Minibinder design against an ORC1/DEAH AAA+ ATPase domain-containing protein

The target was an ORC1/DEAH AAA+ ATPase domain-containing protein from Chloroflexota, or possibly one domain of it.

Target sequence: MTHSPFRKHIFIENAFEKRFQAMLHAAWHNRSWHVIVADPGAGKTMGIRDMQKKAGSRTVLAVVAPKNNDDEQALGDQIFTALGLPLRGHWRTRKPKLMGYLHQYGTECLIVDDAHDLSLEHLMFIKEVTDQGRLQYDHPLGLCLVAAGRGNTIPLKLTLDQPDPTWLQ

Starting binder sequence: MKKVKYPDKLPPEVKSVFEELIKIFKKLYDVDDDNVEVDDQEAILKAKNGNVYELRLVDVVEDEDGDRLPAFELSLIKAAQ

A model of the two together, with the target as the first chain:
């Protein structure tokens, strides 16, 4: 007997972890943006750490979306800290230097865990940095937004609270 | 010109995430509603600056509870000059 009724269940758990790793690698390798929905606590922290161990923690940079702080500086400070950089000086002075540091350290992919806590201001900041990388440094940056799913939604906090009729189609 | 068509084949939980992401990326990239083209499992977003983005469903995994967990890729497929 090579079959059991529970083999499929165990297989699904293993398949998710392998597919999660594949998605992280695709974003990194292709310098593309991915949005990945995962169960809360589905072992994604270990998958991220394993990738960083292989690539270098500055090559694949991992941060956690700032909870209850919608300002771009909150996310930016986590990126500075992940690079091992001090938080000295005003954010206005440090912000324009960030992509230069990412370029200097050879960062290839940014992983944002708990992406369901991101604000639109955080996303616009990420867009500004990645646009600067592409246009000013010829340095494309992959992005993985890893969100905890609850079935039918990935709420990005501010977008879901403000339906705009010009967006409805 | 492509038809605007929401995919009826997607599980409701995946379709909900897809529609949510379209709204987010429309706002992020400043895309007018007339410049969003949705076909099956992908959306094309034509930004005012001439950049063209593709949002595409790339995987669906079923968890222990039977919930379907999607993954999407956003790609810049044409850059403005």
């Amino acid at each position: 007997m090579t079959h059991s009724p529970f083999r499929k269940h165990i297989f699904i758990e293993n398949a998710f972890e392998k597919r999660f790793q594949a998605m992280l690698h695709a974003a990194w390798h292709n310098r593309s943006w991915h949005v990945i929905v995962a169960d809360p606590g589905a072992g994604k922290t270990m998958g991220i750490r394993d990738m960083q161990k292989k690539a270098g923690s500055r090559t694949v940079l991992a941060v956690v979306a700032p909870k209850n702080n919608d300002d771009e500086q909150a996310l930016g400070d986590q990126i500075f800290t992940a690079l091992g950089l001090p938080l000295r000086g005003h954010w206005r002075t440090r912000k324009p230097k960030l992509m230069g540091y990412l370029h200097q350290y050879g960062t290839e992919c940014l992983i944002v865990d708990d992406a369901h806590d991101l604000s639109l201001e955080h996303l616009m900041f990420i867009k500004e940095v990645t646009d600067q990388g592409r246009l000013q440094y010829d340095h494309p940056l992959g992005l993985c937004l890893v969100a905890a799913g609850r079935g039918n939604t990935i709420p990005l906090k501010l977008t879901l609270d403000q339906p705009d009729p010009t967006w409805l189609q | 010109m492509k038809k605007v068509k929401y995919p009826d084949k997607l599980p409701p939980e995946v379709k909900s995430v897809f529609e949510e992401l379209i709204k987010i990326f429309k706002k992020l990239y400043d895309v007018d509603d007339d410049n969003v083209e949705v076909d099956d499992q992908e959306a094309i977003l034509k930004a005012k600056n001439g950049n063209v983005y593709e949002l595409r469903l790339v995987d669906v995994v079923e968890d222990e509870d039977g919930d379907r967990l999607p993954a999407f890729e956003l790609s810049l497929i044409k850059a403005a000059q």

All structures and binding effects described here were predicted by computation, and none was measured.

The first candidate carried V17N and E20T in the binder's helix. Val17 and Glu20 had both rested on target Ile154, with Glu20 also hydrogen bonding to its backbone. The candidate ranked level with the start, which remained the parent sequence. Asn17 took up that backbone bond, perhaps compensating for Thr20, which touched target Leu160 instead.

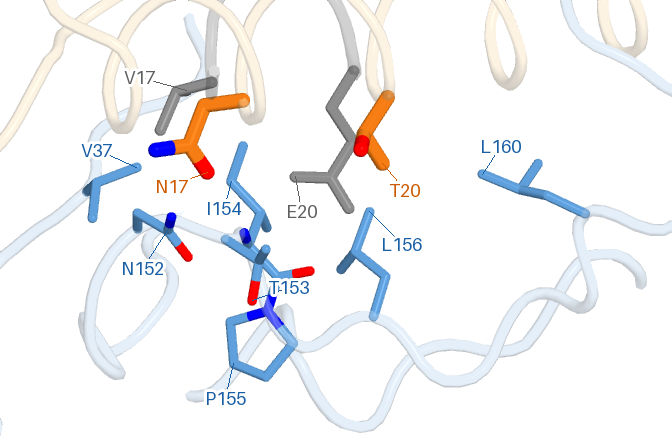
V17N and E20T near target Ile154 and Leu160, with old side chains gray, new ones orange and target residues blue. Dashes in these pictures mark polar contacts in a single prediction; the description keeps to bonds found in a majority of the models.

Next came D8E, E20Y, Y29F and E62Y. Binder Asp8 had no steady contact, Glu20 lay on target Ile154, Tyr29 on target Lys127, and Glu62 grazed target Ile12. The prediction was essentially unchanged. Tyr20 spread over target Ile154, Leu156, Lys157 and Leu160, Phe29 added target Trp33, and Tyr62 settled on target Ile12, but the extra contact brought no net benefit.

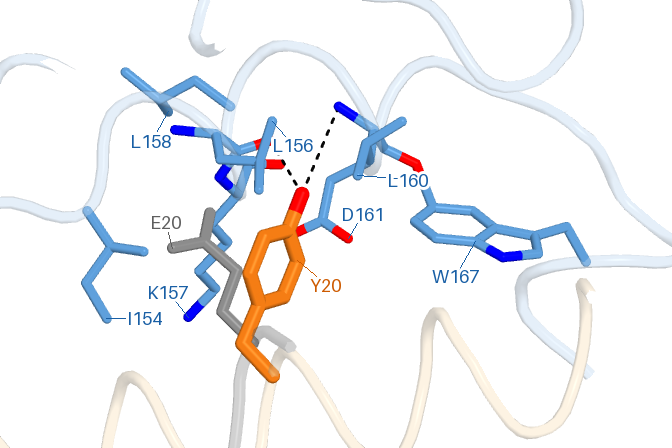
E20Y beside target Ile154, Leu156, Lys157 and Leu160.

L21F and F25Y enlarged two helix residues that both sat against target Val35. This candidate underperformed severely in silico and had no reliable bound structure. The spot may lack room for another ring or suit a hydroxyl poorly, though the mutations were not tested separately.

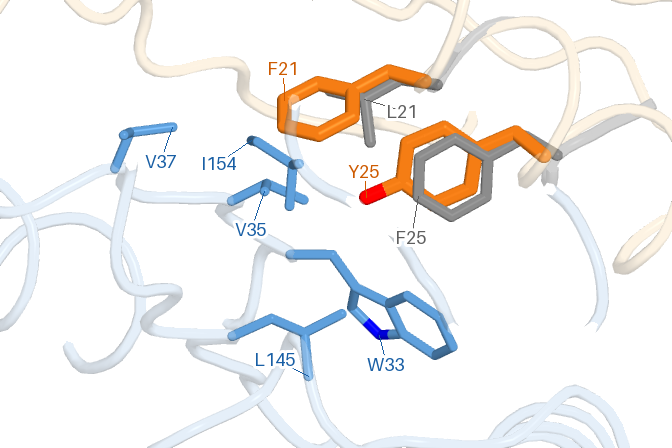
L21F and F25Y overlaid on the parent pose, near target Trp33 and Val35.

Another candidate combined I24V, K26E, E64W and A71R. In the binder, Ile24 had touched target Leu156 and Thr159, Lys26 target Trp167, and Ala71 target Met23 and Ile36, while Glu64 skimmed target His9. It ranked lower. The binder shifted, Val24 met only target Leu160, Glu26 lost contact and Arg71 kept only target Ile36. Weakened hydrophobic packing may have outweighed the new contacts of Trp64 with target Lys8 and Ile12.

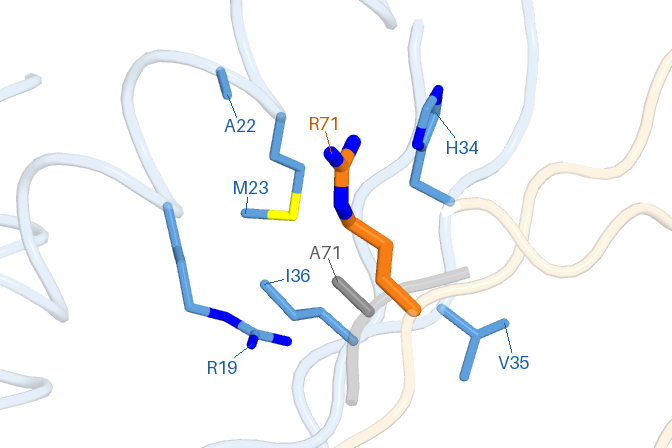
A71R near target Arg19, Met23 and Ile36.

E20Y was then joined by P70E, F72Y and E73S in the binder's fourth strand. Glu20 had touched target Ile154, Pro70 and Phe72 had paired through their backbones with target Val37 and Val35, and Glu73 had contacted target Ser32 and His34. The result was a tie by the score. In a shifted pose Tyr20 and Ser73 made only glancing contact, but both strand backbone bonds survived, which may explain the tolerance.

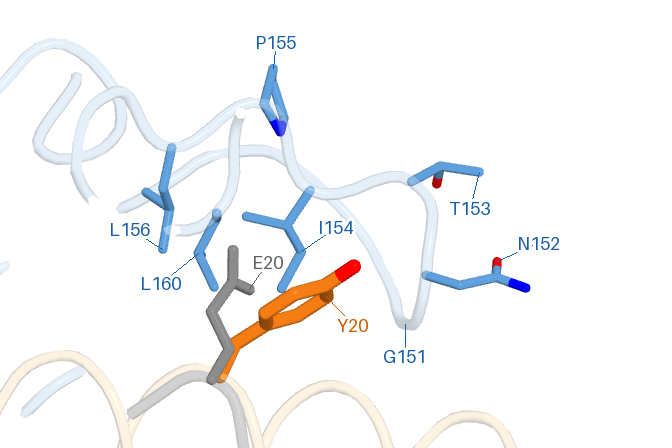
E20Y near target Gly151, Ile154 and Leu160.

K26V and L74F replaced a helix lysine lying on target Trp167 and a strand leucine that packed against target Trp33 and bonded to its backbone. The candidate came out even in the prediction, so the start was still the parent sequence. Phe74 preserved both interactions. Val26 made no steady contact, suggesting that target Trp167 contributed little.

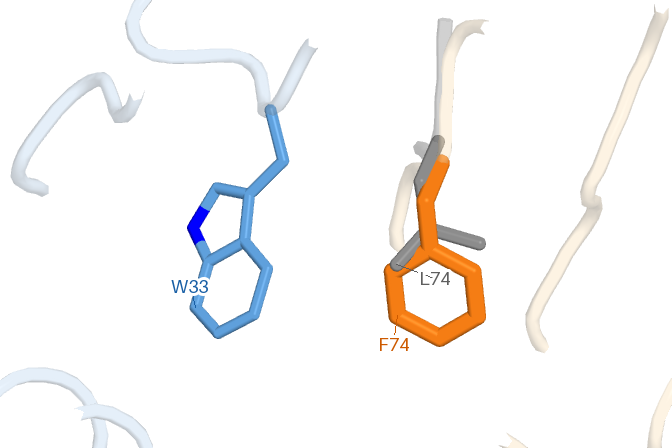
L74F beside target Trp33.

Y29F was paired with L69F. Binder Tyr29 had leaned on target Lys127, and Leu69, in the fourth strand, on target Val37 and Ala38. This candidate outperformed the start in silico and became the parent sequence. Phe69 extended to target Asp39, while binder Phe25, Leu28 and Phe29 all gained target Trp33, plausibly burying more nonpolar surface. Y29F had appeared earlier in a neutral combination, but neither mutation was isolated.

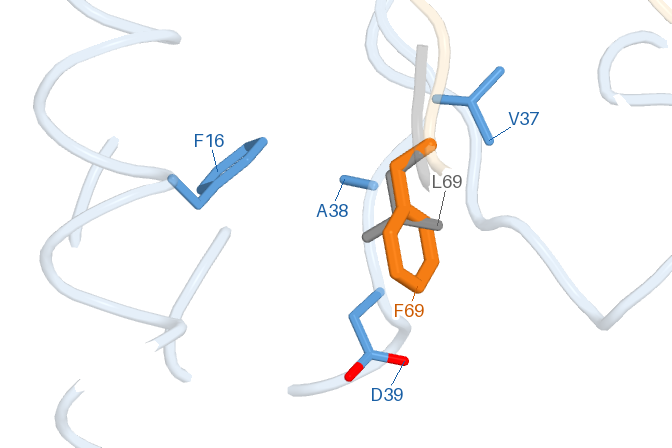
L69F near target Val37, Ala38 and Asp39.

E19G and E20I altered the helix, where Glu19 had no steady partner and Glu20 touched target Ile154. The ranking held steady and the parent sequence was retained. Gly19 only brushed target Trp167, and Ile20 target Ile154. With threonine and tyrosine also tolerated, position 20 appeared undemanding.

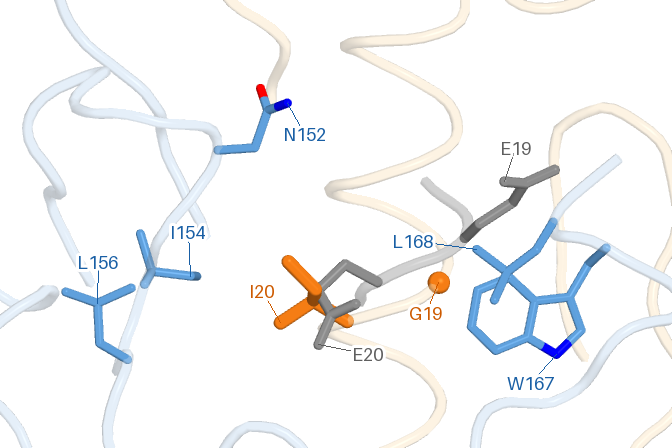
E19G and E20I near target Ile154 and Trp167.

F25L, L28D, F72Y and L74Q were made together. Binder Phe25 had covered target Trp33 and Val35, and Leu28 target Trp33, Leu123, Met124 and Lys127, while Phe72 and Leu74 paired with target Val35 and Trp33. The candidate was expected to be a much weaker binder, and no dependable pose emerged. Placing aspartate against a largely hydrophobic patch was a likely cost, although the other mutations could have contributed.

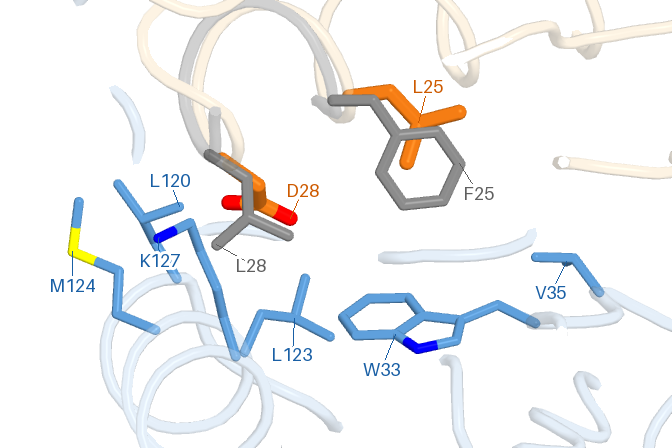
F25L and L28D overlaid on the parent pose, near target Trp33, Val35, Leu123, Met124 and Lys127.

The next set was E13F, D59E, P70V and E73K. Binder Glu13 had grazed target Gly151 and Asn152, Asp59 formed a salt bridge with target Arg19, Pro70 paired with target Val37, and Glu73 contacted target Asn30, Ser32 and His34. The candidate came out ahead in the prediction and was carried forward as the parent sequence.

In the shifted pose, Phe13 lay on target Asn152, and binder Ser16 hydrogen bonded to that residue's backbone. The longer Glu59 kept the salt bridge and reached target Met23, Val70 kept the strand pairing, and Lys73 retained only target His34. Binder Phe69 now sat among target Phe16, Arg19, Phe20, Met23, Ile36 and Ala38. Better overall seating may explain the gain, which could not be assigned to one mutation.

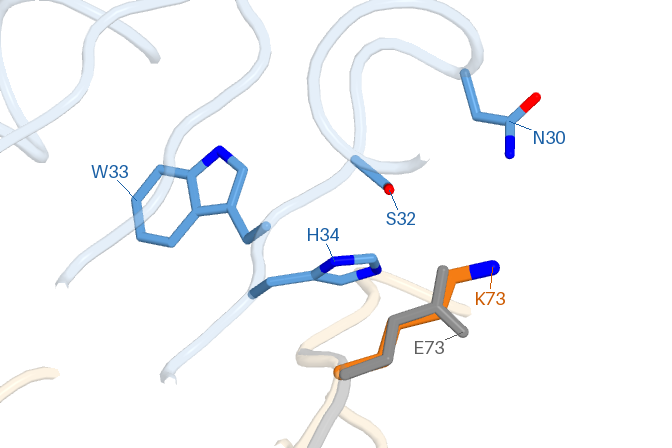
E73K near target Asn30, Ser32 and His34.

L28W, D63M, E64I and F72E followed. Binder Leu28 had packed against target Leu123, Met124 and Lys127, Asp63 against target Phe16, and Glu64 against target Met1 and Ile12, while Phe72 paired with target Val35. This candidate was far inferior by the score. The binder moved, Trp28 traded target Met124 for Trp33, and Ile64 lost contact, though Met63 and Glu72 kept their partners. Excess bulk at 28 or a charge replacing the ring at 72 may have been responsible.

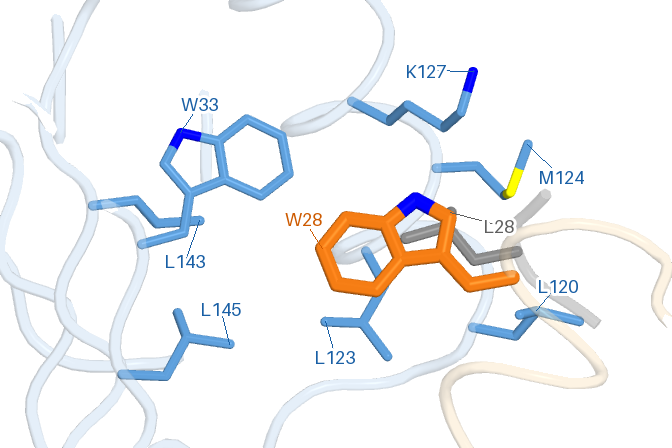
L28W near target Trp33, Leu123, Met124 and Lys127.

I24E and R68P changed one helix and one strand position. Binder Ile24 had rested on target Leu156 and Thr159. Arg68 had made backbone hydrogen bonds and a salt bridge with target Asp39, and also bonded to the backbone of target Gly151. The candidate ranked far lower. As the pose shifted, Glu24 touched only target Leu158 and Pro68 made just faint contacts. Proline has neither a backbone NH nor a charge, and glutamate suits a nonpolar surface poorly, so both were plausible causes.

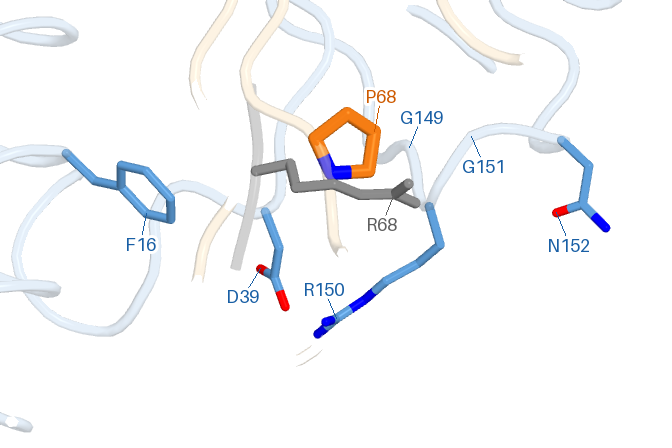
R68P near target Asp39 and Gly151.

V61F and L74I involved two strand residues, Val61 against target Phe16 and Arg19, and Leu74 against target Trp33. The candidate matched the parent sequence in silico and was not adopted. In an altered pose, Phe61 added target Ala15 and Ile74 added target Val35. Both sites seemed to accept other hydrophobic shapes.

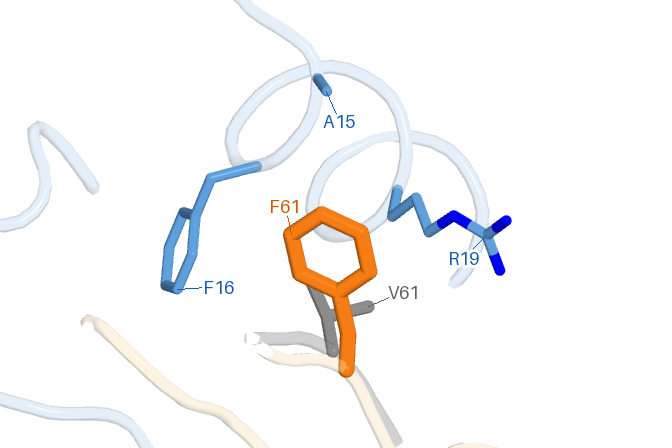
V61F beside target Ala15, Phe16 and Arg19.

F29Y and V70P restored two starting residues, where Phe29 had touched target Lys127 and Val70 had paired with target Val37. The candidate came out behind in the prediction. Both contacts persisted, but the pose changed and binder Ser16 let go of target Asn152. The cost may therefore have arisen indirectly, through the binder's placement.

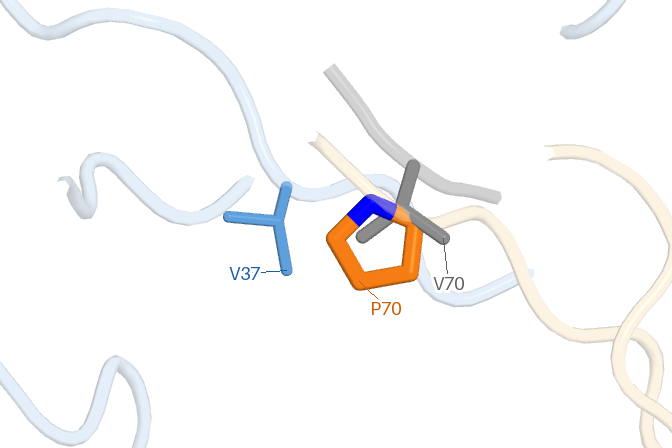
V70P beside target Val37.

F69Y and F72L modified the fourth strand. Phe69 had occupied the pocket around target Phe16, Phe20 and Met23, and Phe72 had paired with target Val35. The candidate underperformed the parent sequence in silico. Tyr69 hydrogen bonded to the backbone of target Arg19 but lost target Met23 and Ala38, while Leu72 kept the pairing. The hydroxyl may have compromised the pocket fit, though F72L could share the cost.

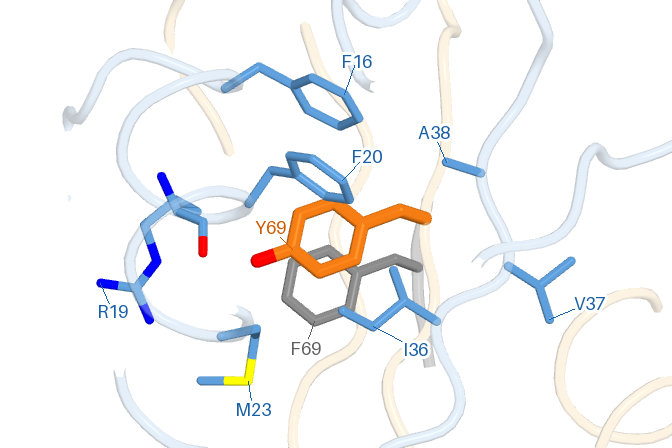
F69Y among target Phe16, Arg19, Phe20, Met23 and Ile36.

S16G and K73E were combined with F29Y and V70P. Binder Ser16 had bonded to target Asn152, Phe29 touched target Lys127, Val70 paired with target Val37, and Lys73 lay on target His34. The candidate was predicted to be a far weaker binder. Glu73 gained a hydrogen bond to target Ser32, but Gly16 only skimmed target Ile154, and in the displaced pose binder Arg68 lost its backbone bonds to target Asp39. That loss, or glycine loosening the helix, may have deepened the drop seen with F29Y and V70P alone.

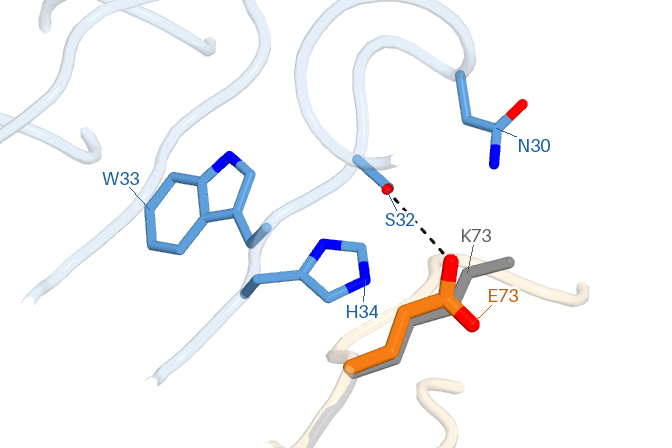
K73E near target Ser32 and His34.

F69N, V70Y, A71I and K73E rewrote much of the fourth strand. Phe69 had filled the pocket by target Phe20, Val70 paired with target Val37, Ala71 touched target Met23, and Lys73 target His34. This candidate fell far behind in the prediction. The pose moved, and Asn69 kept only target Phe16 and Ala38 while bonding to the backbone of target Asp39. Added contacts from Tyr70, Ile71 and Glu73 apparently could not offset the loss of the aromatic ring.

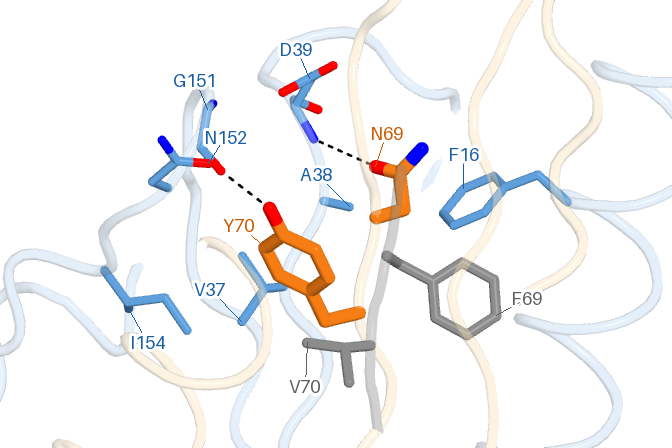
F69N and V70Y near target Phe16, Val37, Ala38 and Asp39.

The best design overall carried E13F, Y29F, D59E, L69F, P70V and E73K. It ranked higher than the start, with a confidently predicted interface.

Final binder sequence: MKKVKYPDKLPPFVKSVFEELIKIFKKLFDVDDDNVEVDDQEAILKAKNGNVYELRLVEVVEDEDGDRFVAFKLSLIKAAQ

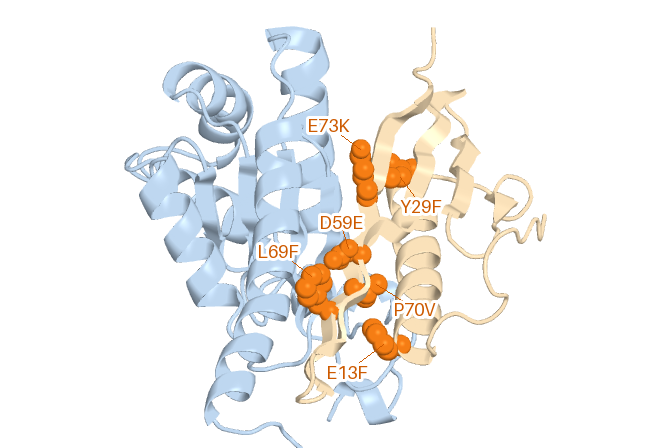
The final complex, with the target pale blue, the binder pale orange and side chains that differ from the start as orange spheres.

The predictions favored a binder strand whose positions 68, 70, 72 and 74 paired through the backbone with target Asp39, Val37, Val35 and Trp33. Its preferred side chains were arginine at 68 for target Asp39, phenylalanine at 69 for the pocket around target Phe16, Phe20 and Met23, and a hydrophobic residue at 74. On the neighboring strand, an acid at 59 met target Arg19, and a hydrophobic residue at 61 covered target Phe16.

In the binder's helix, the predictions favored Leu21 and Phe25 against target Val35, Ile24 against target Leu156 and Thr159, and Leu28 and Phe29 toward target Lys127, with Phe13 and Ser16 at target Asn152. Position 20 tolerated varied chemistry. Since mutations always came in groups, the cautions remain inferences. The predictions disfavored extra bulk at 21, 25 or 28, acids at 24, 28 or 72, polar groups at 69, glycine at 16, and proline at 68 or 70.